A minibinder against the PH domain of Beige protein homolog 1

A tryptophan on a strand of the target offered the binder a broad aromatic surface. That target was the BEACH-type PH domain of Beige protein homolog 1 from Schizosaccharomyces pombe, and the binder was a helical protein of 86 residues. All structures and binding outcomes were computed, with no experiment behind them.

Target sequence: ESGDSIQDVYNVSRIFGLEATEGILLLGKQYLYLMDNFFLRSDNEIVDVNDNSIIDERDPYLQLLHLQSLSSSGKVRRHISKENNWHWDFIDLSLVLKRFYLLRDVGLELFFKDGRSFLTILSNTKNRDSLYQKLV

Starting binder: MTPRERARELARQGRFKELEEYRLEVQFQQMDAFANIIRDYLRANKAAGSEADKDRAAAEFTRRARAFFAEFDRTNRLIDELLAQQ

Backbone model:
Amino acid sequence: ESGDSIQDVYNVSRIFGLEATEGILLLGKQYLYLMDNFFLRSDNEIVDVNDNSIIDERDPYLQLLHLQSLSSSGKVRRHISKENNWHWDFIDLSLVLKRFYLLRDVGLELFFKDGRSFLTILSNTKNRDSLYQKLV
Amino acid sequence: MTPRERARELARQGRFKELEEYRLEVQFQQMDAFANIIRDYLRANKAAGSEADKDRAAAEFTRRARAFFAEFDRTNRLIDELLAQQ
Repeated sequence: ESGDSIQDVYNVSRIFGLEATEGILLLGKQYLYLMDNFFLRSDNEIVDVNDNSIIDERDPYLQLLHLQSLSSSGKVRRHISKENNWHWDFIDLSLVLKRFYLLRDVGLELFFKDGRSFLTILSNTKNRDSLYQKLV
Repeated sequence: MTPRERARELARQGRFKELEEYRLEVQFQQMDAFANIIRDYLRANKAAGSEADKDRAAAEFTRRARAFFAEFDRTNRLIDELLAQQ
């Protein structure tokens, strides 16, 4: 009845093919939101992934993936999905699976009733498990 | 000029390569606009002094998000259609 309040925000990287795109995943009460190309700082401010203030806050592993998948120096991000849907009703989430990604147990694959899916990775297993528990 | 008006004009002129490039510009504008909606919500929710204030922040977020995604869908659908017709 009330509006959709945001319960949690996670820094994630969405894996699409051979590319990884940093973004934030927001959990509302009714909707899940995914915004590529933004980062949540420790002071709870949302900034562009090219903002110089986050260089020291990024996980070194994700920095390495970041360098592999997009132009550095603030250029246009190549991983803009043909999917133009940045939010989903939780009722449309059909399955959530834990995944290893590049030998790390940090992946979470989300499947939706319309047959679409995406794979995200988080900075560590604890954050991945926290997100998993809230989605199931 | 709205993004849809500009997209139609580029297509009318047969400038489809420029329309593809404009599509990316529009998507980044959309990202920035939605980021502002989220920032405003997070700031309002943090500053709220009561549950009623938190409910108002959530309601305002919902109103803005619905309007944003309605316009988002209309614009992206049009650009996709125009590019498919080239």

The starting binder, the initial running best, engaged the target through helices 2 and 3. Its Gln30, Met31, Phe34, Phe68, Phe69 and Phe72 surrounded the target's Trp86, while its Ile38 lay against target Leu26, Met35 and Ile46.

With D55E in helix 3, the binder was predicted to bind about as strongly as before. Neither aspartate nor the longer glutamate held a steady target contact, and the substitution was not kept.

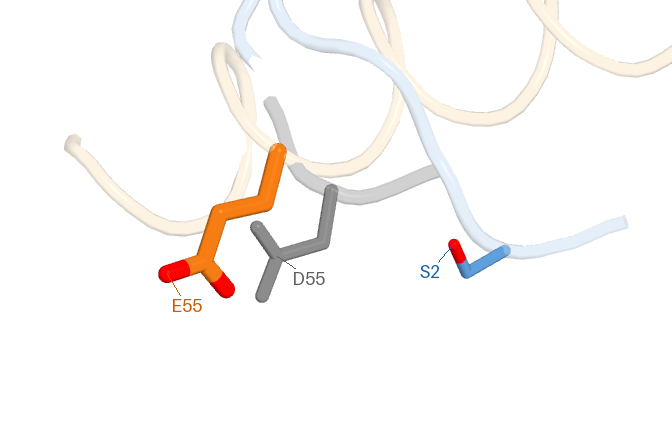
D55E beside target Ser2, with the old side chain gray, the new one orange and target residues blue. Only one of the repeated predictions is pictured each time, with dashes for its possible hydrogen bonds; some don't hold up in repeat predictions, and the text doesn't count them.

Versus the running best, Q27L+Q30F+M31W was probably a far weaker binder. In helix 2, Gln27 had hydrogen-bonded to target Asn84, while Gln30 and Met31 rested on target Trp86. Lost polarity or added bulk may have been responsible, but the new complex could not be modelled reliably.

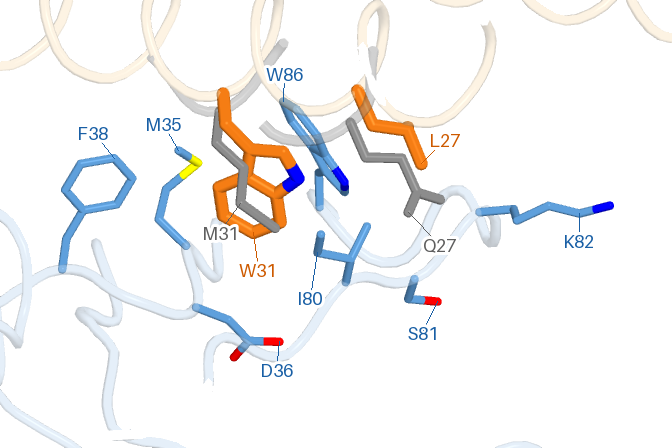
M31W and Q27L near target Met35, Phe38, Ile80 and Trp86.

Q30F+Y41W+R43H was predicted to leave a much poorer binder. Besides replacing Gln30, it removed the binder's Tyr41, which had bonded to the backbone of target Ile6, and Arg43, which had formed a salt bridge with target Glu45. Histidine, being mostly neutral, replaces such a charge poorly, but without a dependable structure no substitution could be singled out.

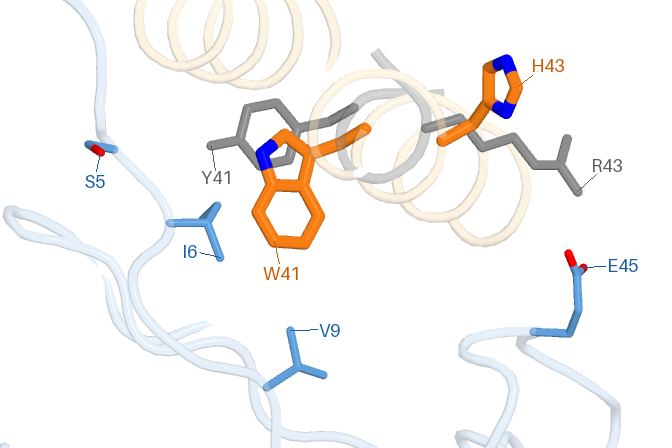
Y41W and R43H with target Ser5, Ile6, Val9 and Glu45.

I38F+R39I+F61Y likely made the binder far looser. The binder's Ile38 and Phe61 had occupied largely hydrophobic patches, and its Arg39 had bonded to the backbone of target Ile46. No trustworthy placement emerged, so crowding and the loss of that bond remained conjectures.

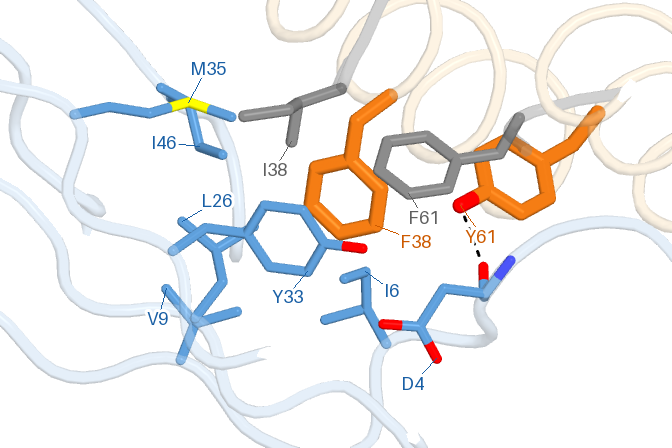
I38F and F61Y among target Ile6, Leu26, Tyr33, Met35 and Ile46.

With F28W, predicted binding suffered. Phe28 in helix 2 had leaned on target Ile80, and tryptophan kept that contact while also reaching target Arg78. The binder's Arg23 came close to the similarly charged target Lys82, a possible penalty.

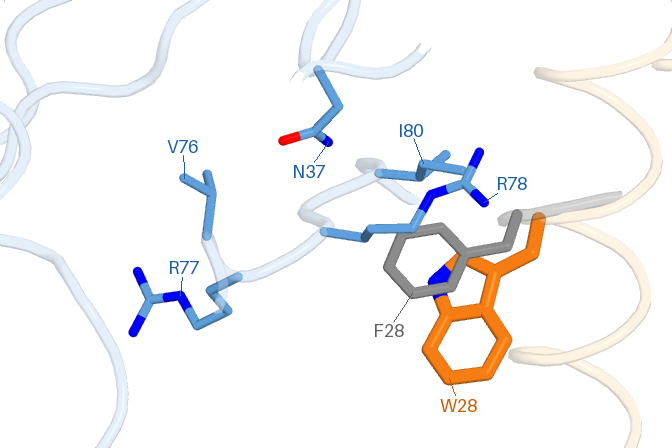
F28W near target Asn37, Arg78 and Ile80.

F28P was computed to be a regression from the running best. Proline gave up target Ile80 and only grazed target Arg78. Lacking a backbone amide hydrogen, it may also have disturbed helix 2, which lost packing against target Ile46.

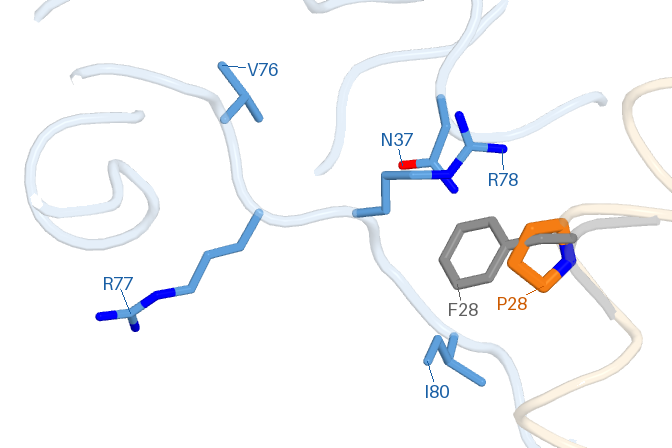
F28P near target Asn37, Arg78 and Ile80.

Edited by Q30V, the binder was expected to bind less strongly. Valine touched target Trp86 as glutamine had, so the contacts did not explain the decline. Beta-branched residues suit helices less well, which may have mattered.

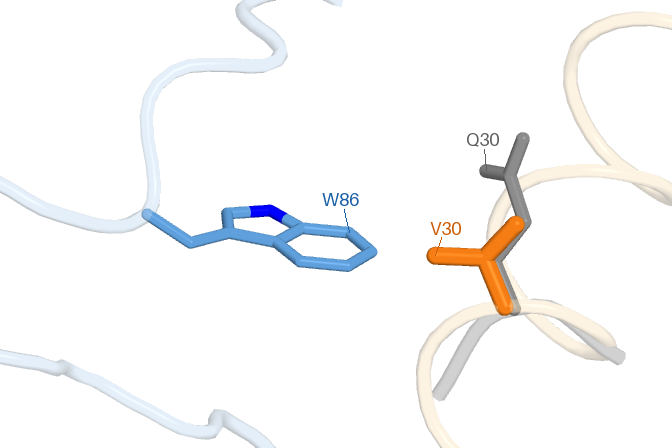
Q30V beside target Trp86.

Against the starting sequence, still the running best, F28L+D55E+A59V was probably the stronger binder, and it was carried forward. Leu28 preserved the contact with target Ile80 using a smaller side chain. In helix 3, Glu55 now bonded to the backbone of target Gly3, and Val59 brushed target Glu1 through Gly3. D55E alone had been neutral, suggesting that the gain required at least one of its companions.

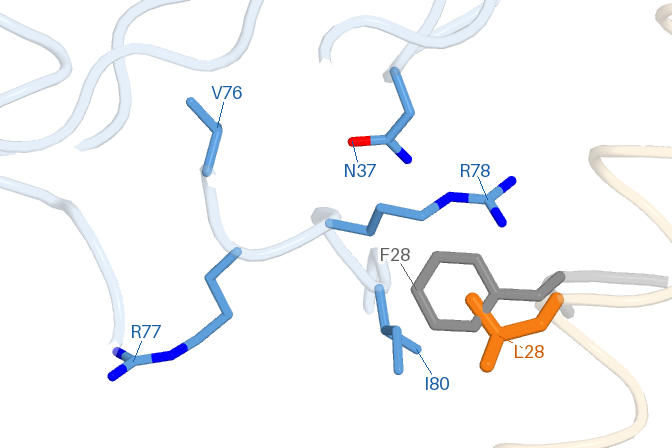
F28L near target Asn37, Arg78 and Ile80.

F69W+N76L was predicted to leave a poorer binder than this new running best. Trp69 added target Tyr31 to the neighbours of the old phenylalanine, while Leu76, like asparagine, scarcely reached target Asn84. The binder's Gln30 and Phe72 both came away from target Trp86, so the larger ring may have unsettled the packing nearby.

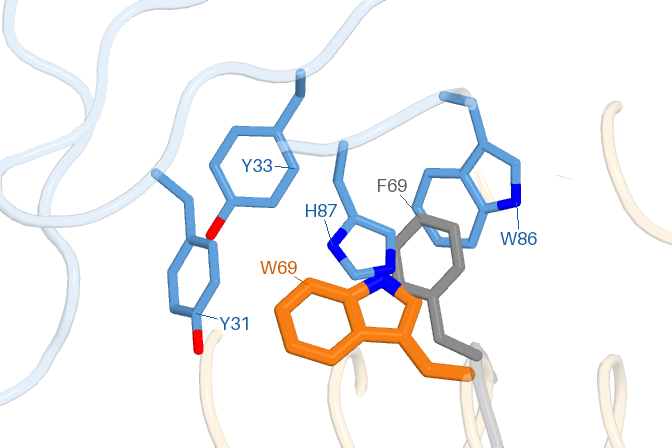
F69W among target Tyr31, Tyr33, Trp86 and His87.

I38V+F72Y likely made the binder tighter, and both substitutions were kept. Val38 stayed on target Ile46 and exchanged target Leu26 for Met35. Tyr72 preserved the ring contact with target Trp86 and added a hydrogen bond to it. Either the smaller aliphatic group or the new hydroxyl could have helped.

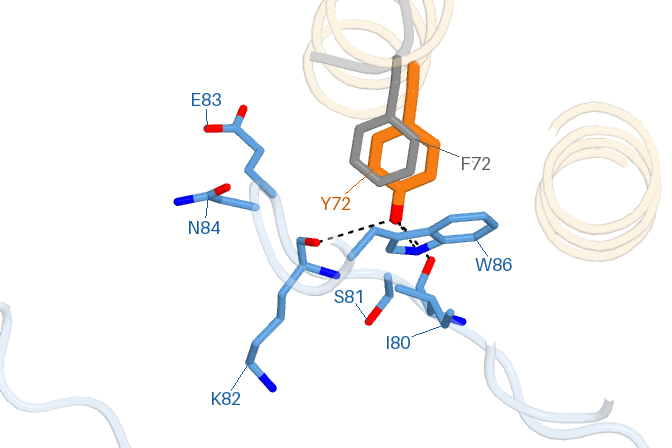
F72Y with target Trp86 and the loop from Ile80 to Asn84.

With Q27S+Q29A+I79L, modelled binding improved, giving a new running best. Ser27 touched target Ile80 as glutamine had, and binder positions 29 and 79 had no steady target contact before or after. The binder's Leu24 and Leu28 settled onto target Ile80, suggesting an indirect effect on how helix 2 sat.

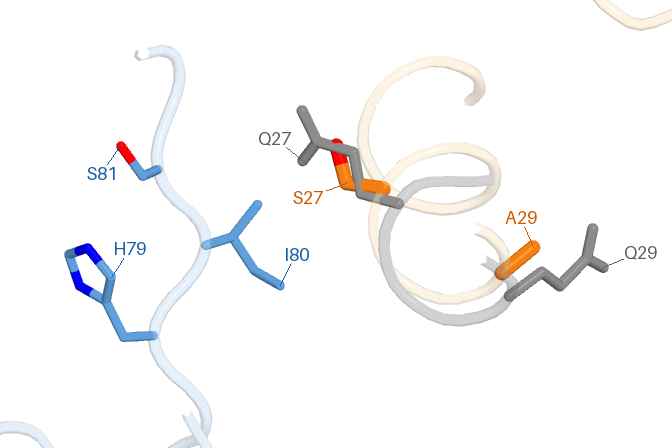
Q27S and Q29A near target His79, Ile80 and Ser81.

M31E+A35Y+Y41I amounted to no clear predicted change and was not adopted. Glu31 traded methionine's contacts with target Ile80 and Trp86 for a hydrogen bond to target Asn37 and a salt bridge with target Arg78. Tyr35 extended to target Ile46, but Ile41 lost the bond to the backbone of target Ile6. Gains and losses may have cancelled.

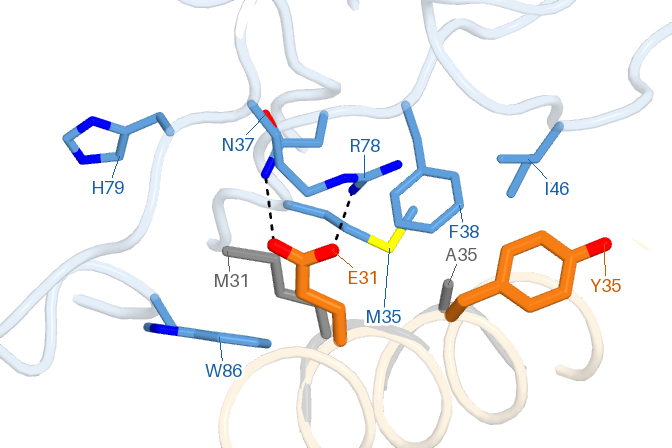
M31E and A35Y with target Asn37, Phe38, Ile46 and Arg78.

Carrying L24W+L28Y+N76S, the binder was expected to bind about as strongly, so the running best stood. The aromatic rings covered target Ile80 as the leucines had, and the backbone of Tyr28 bonded to target Arg78. Ser76 lost a marginal contact with target Asn84. Extra bulk against this loop brought no evident net benefit.

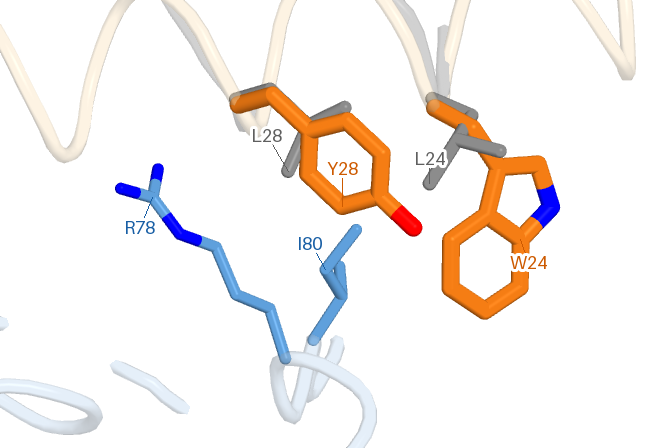
L28Y and L24W beside target Arg78 and Ile80.

The L28S+M31T+A58Q design was probably about as good a binder as the running best, which was retained. Ser28, Thr31 and Gln58 formed hydrogen bonds to target Arg78, Asn85 and Ser5, respectively. These perhaps only repaid the hydrophobic contacts surrendered at target Ile80 and Trp86.

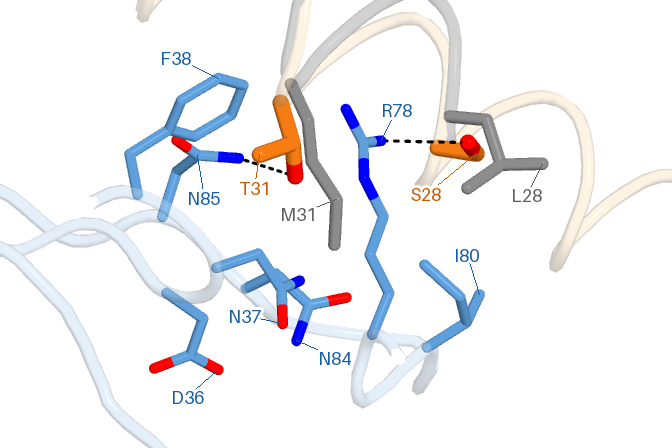
M31T and L28S near target Phe38, Arg78, Ile80 and Asn85.

M31N alone was predicted to give a better binder and was carried forward. Where methionine had lain against target Ile80 and Trp86, asparagine bonded to the target's Asp36 backbone, Asn37 and Asn85, and touched its Phe38. A short amide that both donates and accepts hydrogen bonds apparently suited this polar niche, even though other binder contacts with target Trp86 were lost.

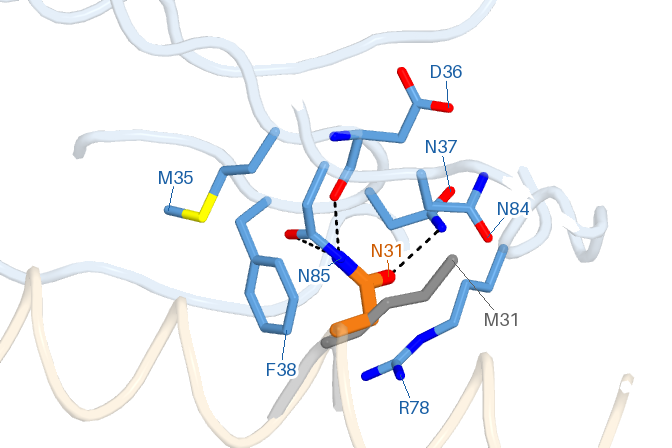
M31N among target Asp36, Asn37, Phe38 and Asn85.

E55Q likely made the binder neither tighter nor looser and was set aside. Glutamine lost the bond to the backbone of target Gly3 and merely skimmed that segment, implying that neither the bond nor the charge contributed much.

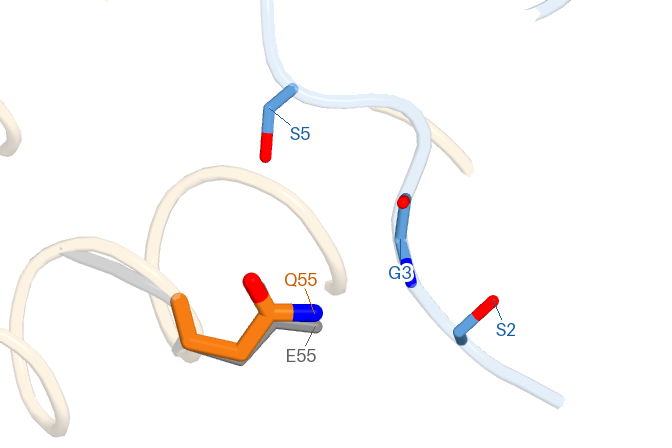
E55Q near target Ser2, Gly3 and Ser5.

With D32Y, computed binding was essentially unaffected, and aspartate was retained. The helix 2 salt bridge to target Arg78 gave way to contact with target Phe38 and a hydrogen bond to target Asp48, seemingly an even exchange.

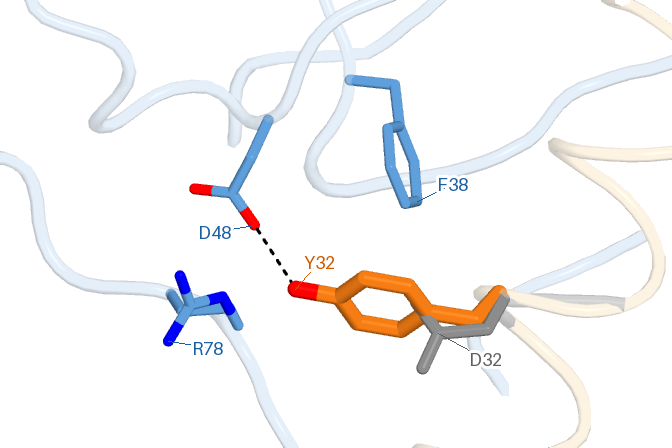
D32Y with target Phe38, Asp48 and Arg78.

L24E+N31M+R66E was a large predicted regression. Glu24 abandoned leucine's contact with target Ile80, Met31 gave up the asparagine's hydrogen bonds, and Glu66 placed a negative charge near target Glu1. The earlier single substitution at binder position 31 suggested that the reversal explained part of the loss, though the glutamates' share was unknown.

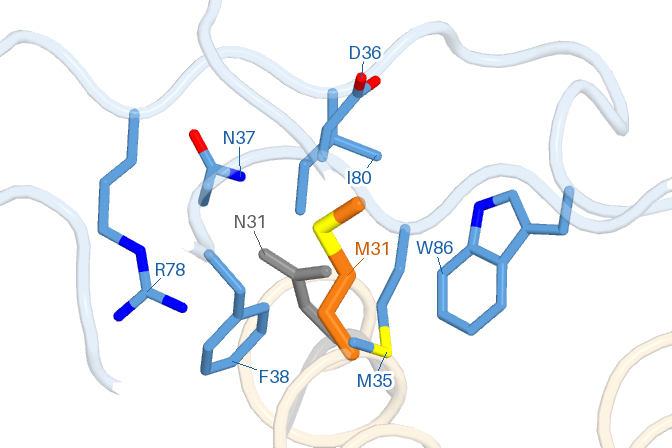
N31M near target Asp36, Asn37, Ile80 and Trp86.

Edited by D73E, the binder was predicted to bind more strongly, and the substitution was kept. Asp73 in helix 3 had hardly reached target His87, whereas glutamate hydrogen-bonded to it. The extra methylene plausibly supplied the reach while preserving the charge.

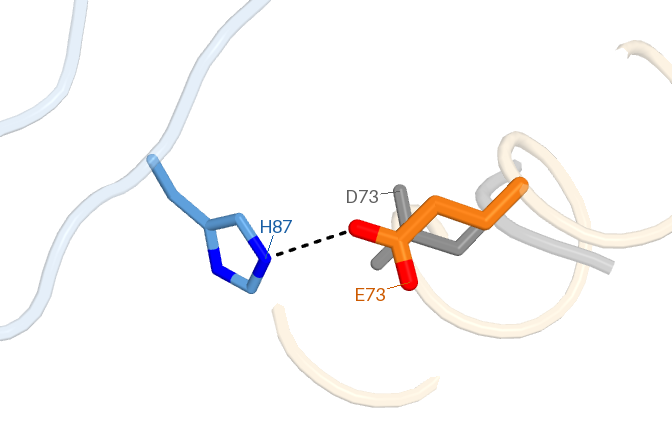
D73E beside target His87.

The best design overall carried Q27S+F28L+Q29A+M31N+I38V+D55E+A59V+F72Y+D73E+I79L. Its interface was modelled with confidence, and it was predicted to bind far better than the start.

Final binder: MTPRERARELARQGRFKELEEYRLEVSLAQNDAFANIVRDYLRANKAAGSEADKERAAVEFTRRARAFFAEYERTNRLLDELLAQQ

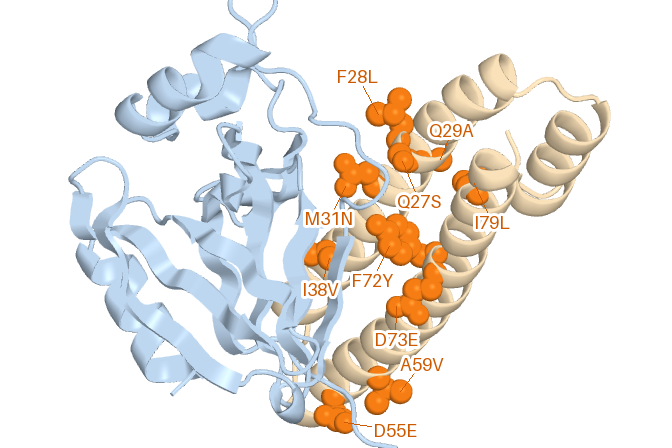
The final complex, with the target pale blue, the binder pale orange and side chains that differ from the start as orange spheres.

The predictions favored moderately sized hydrophobic side chains joined by well-placed polar groups. Binder Leu24 and Leu28 covered target Ile80, and binder Phe34, Ala35, Val38 and Phe61 covered the strand surface around target Tyr33, Met35 and Ile46, while binder Phe69 lay on target Trp86. The clearest preferences, each isolated by a single substitution, were asparagine at binder position 31, facing target Asp36, Asn37 and Asn85, and glutamate at 73, reaching target His87. The binder's Ser27, Arg39, Tyr41 and Tyr72 bonded to the target backbone and its Arg43 paired with target Glu45, although none was tested alone.

The predictions disfavored tryptophan or proline at binder position 28 and valine at 30. Less certainly, since the evidence came from combined substitutions, they argued against larger aromatic residues at binder positions 30, 31, 38 and 69, and against acidic residues at 24 and 66, facing target Ile80 and Glu1.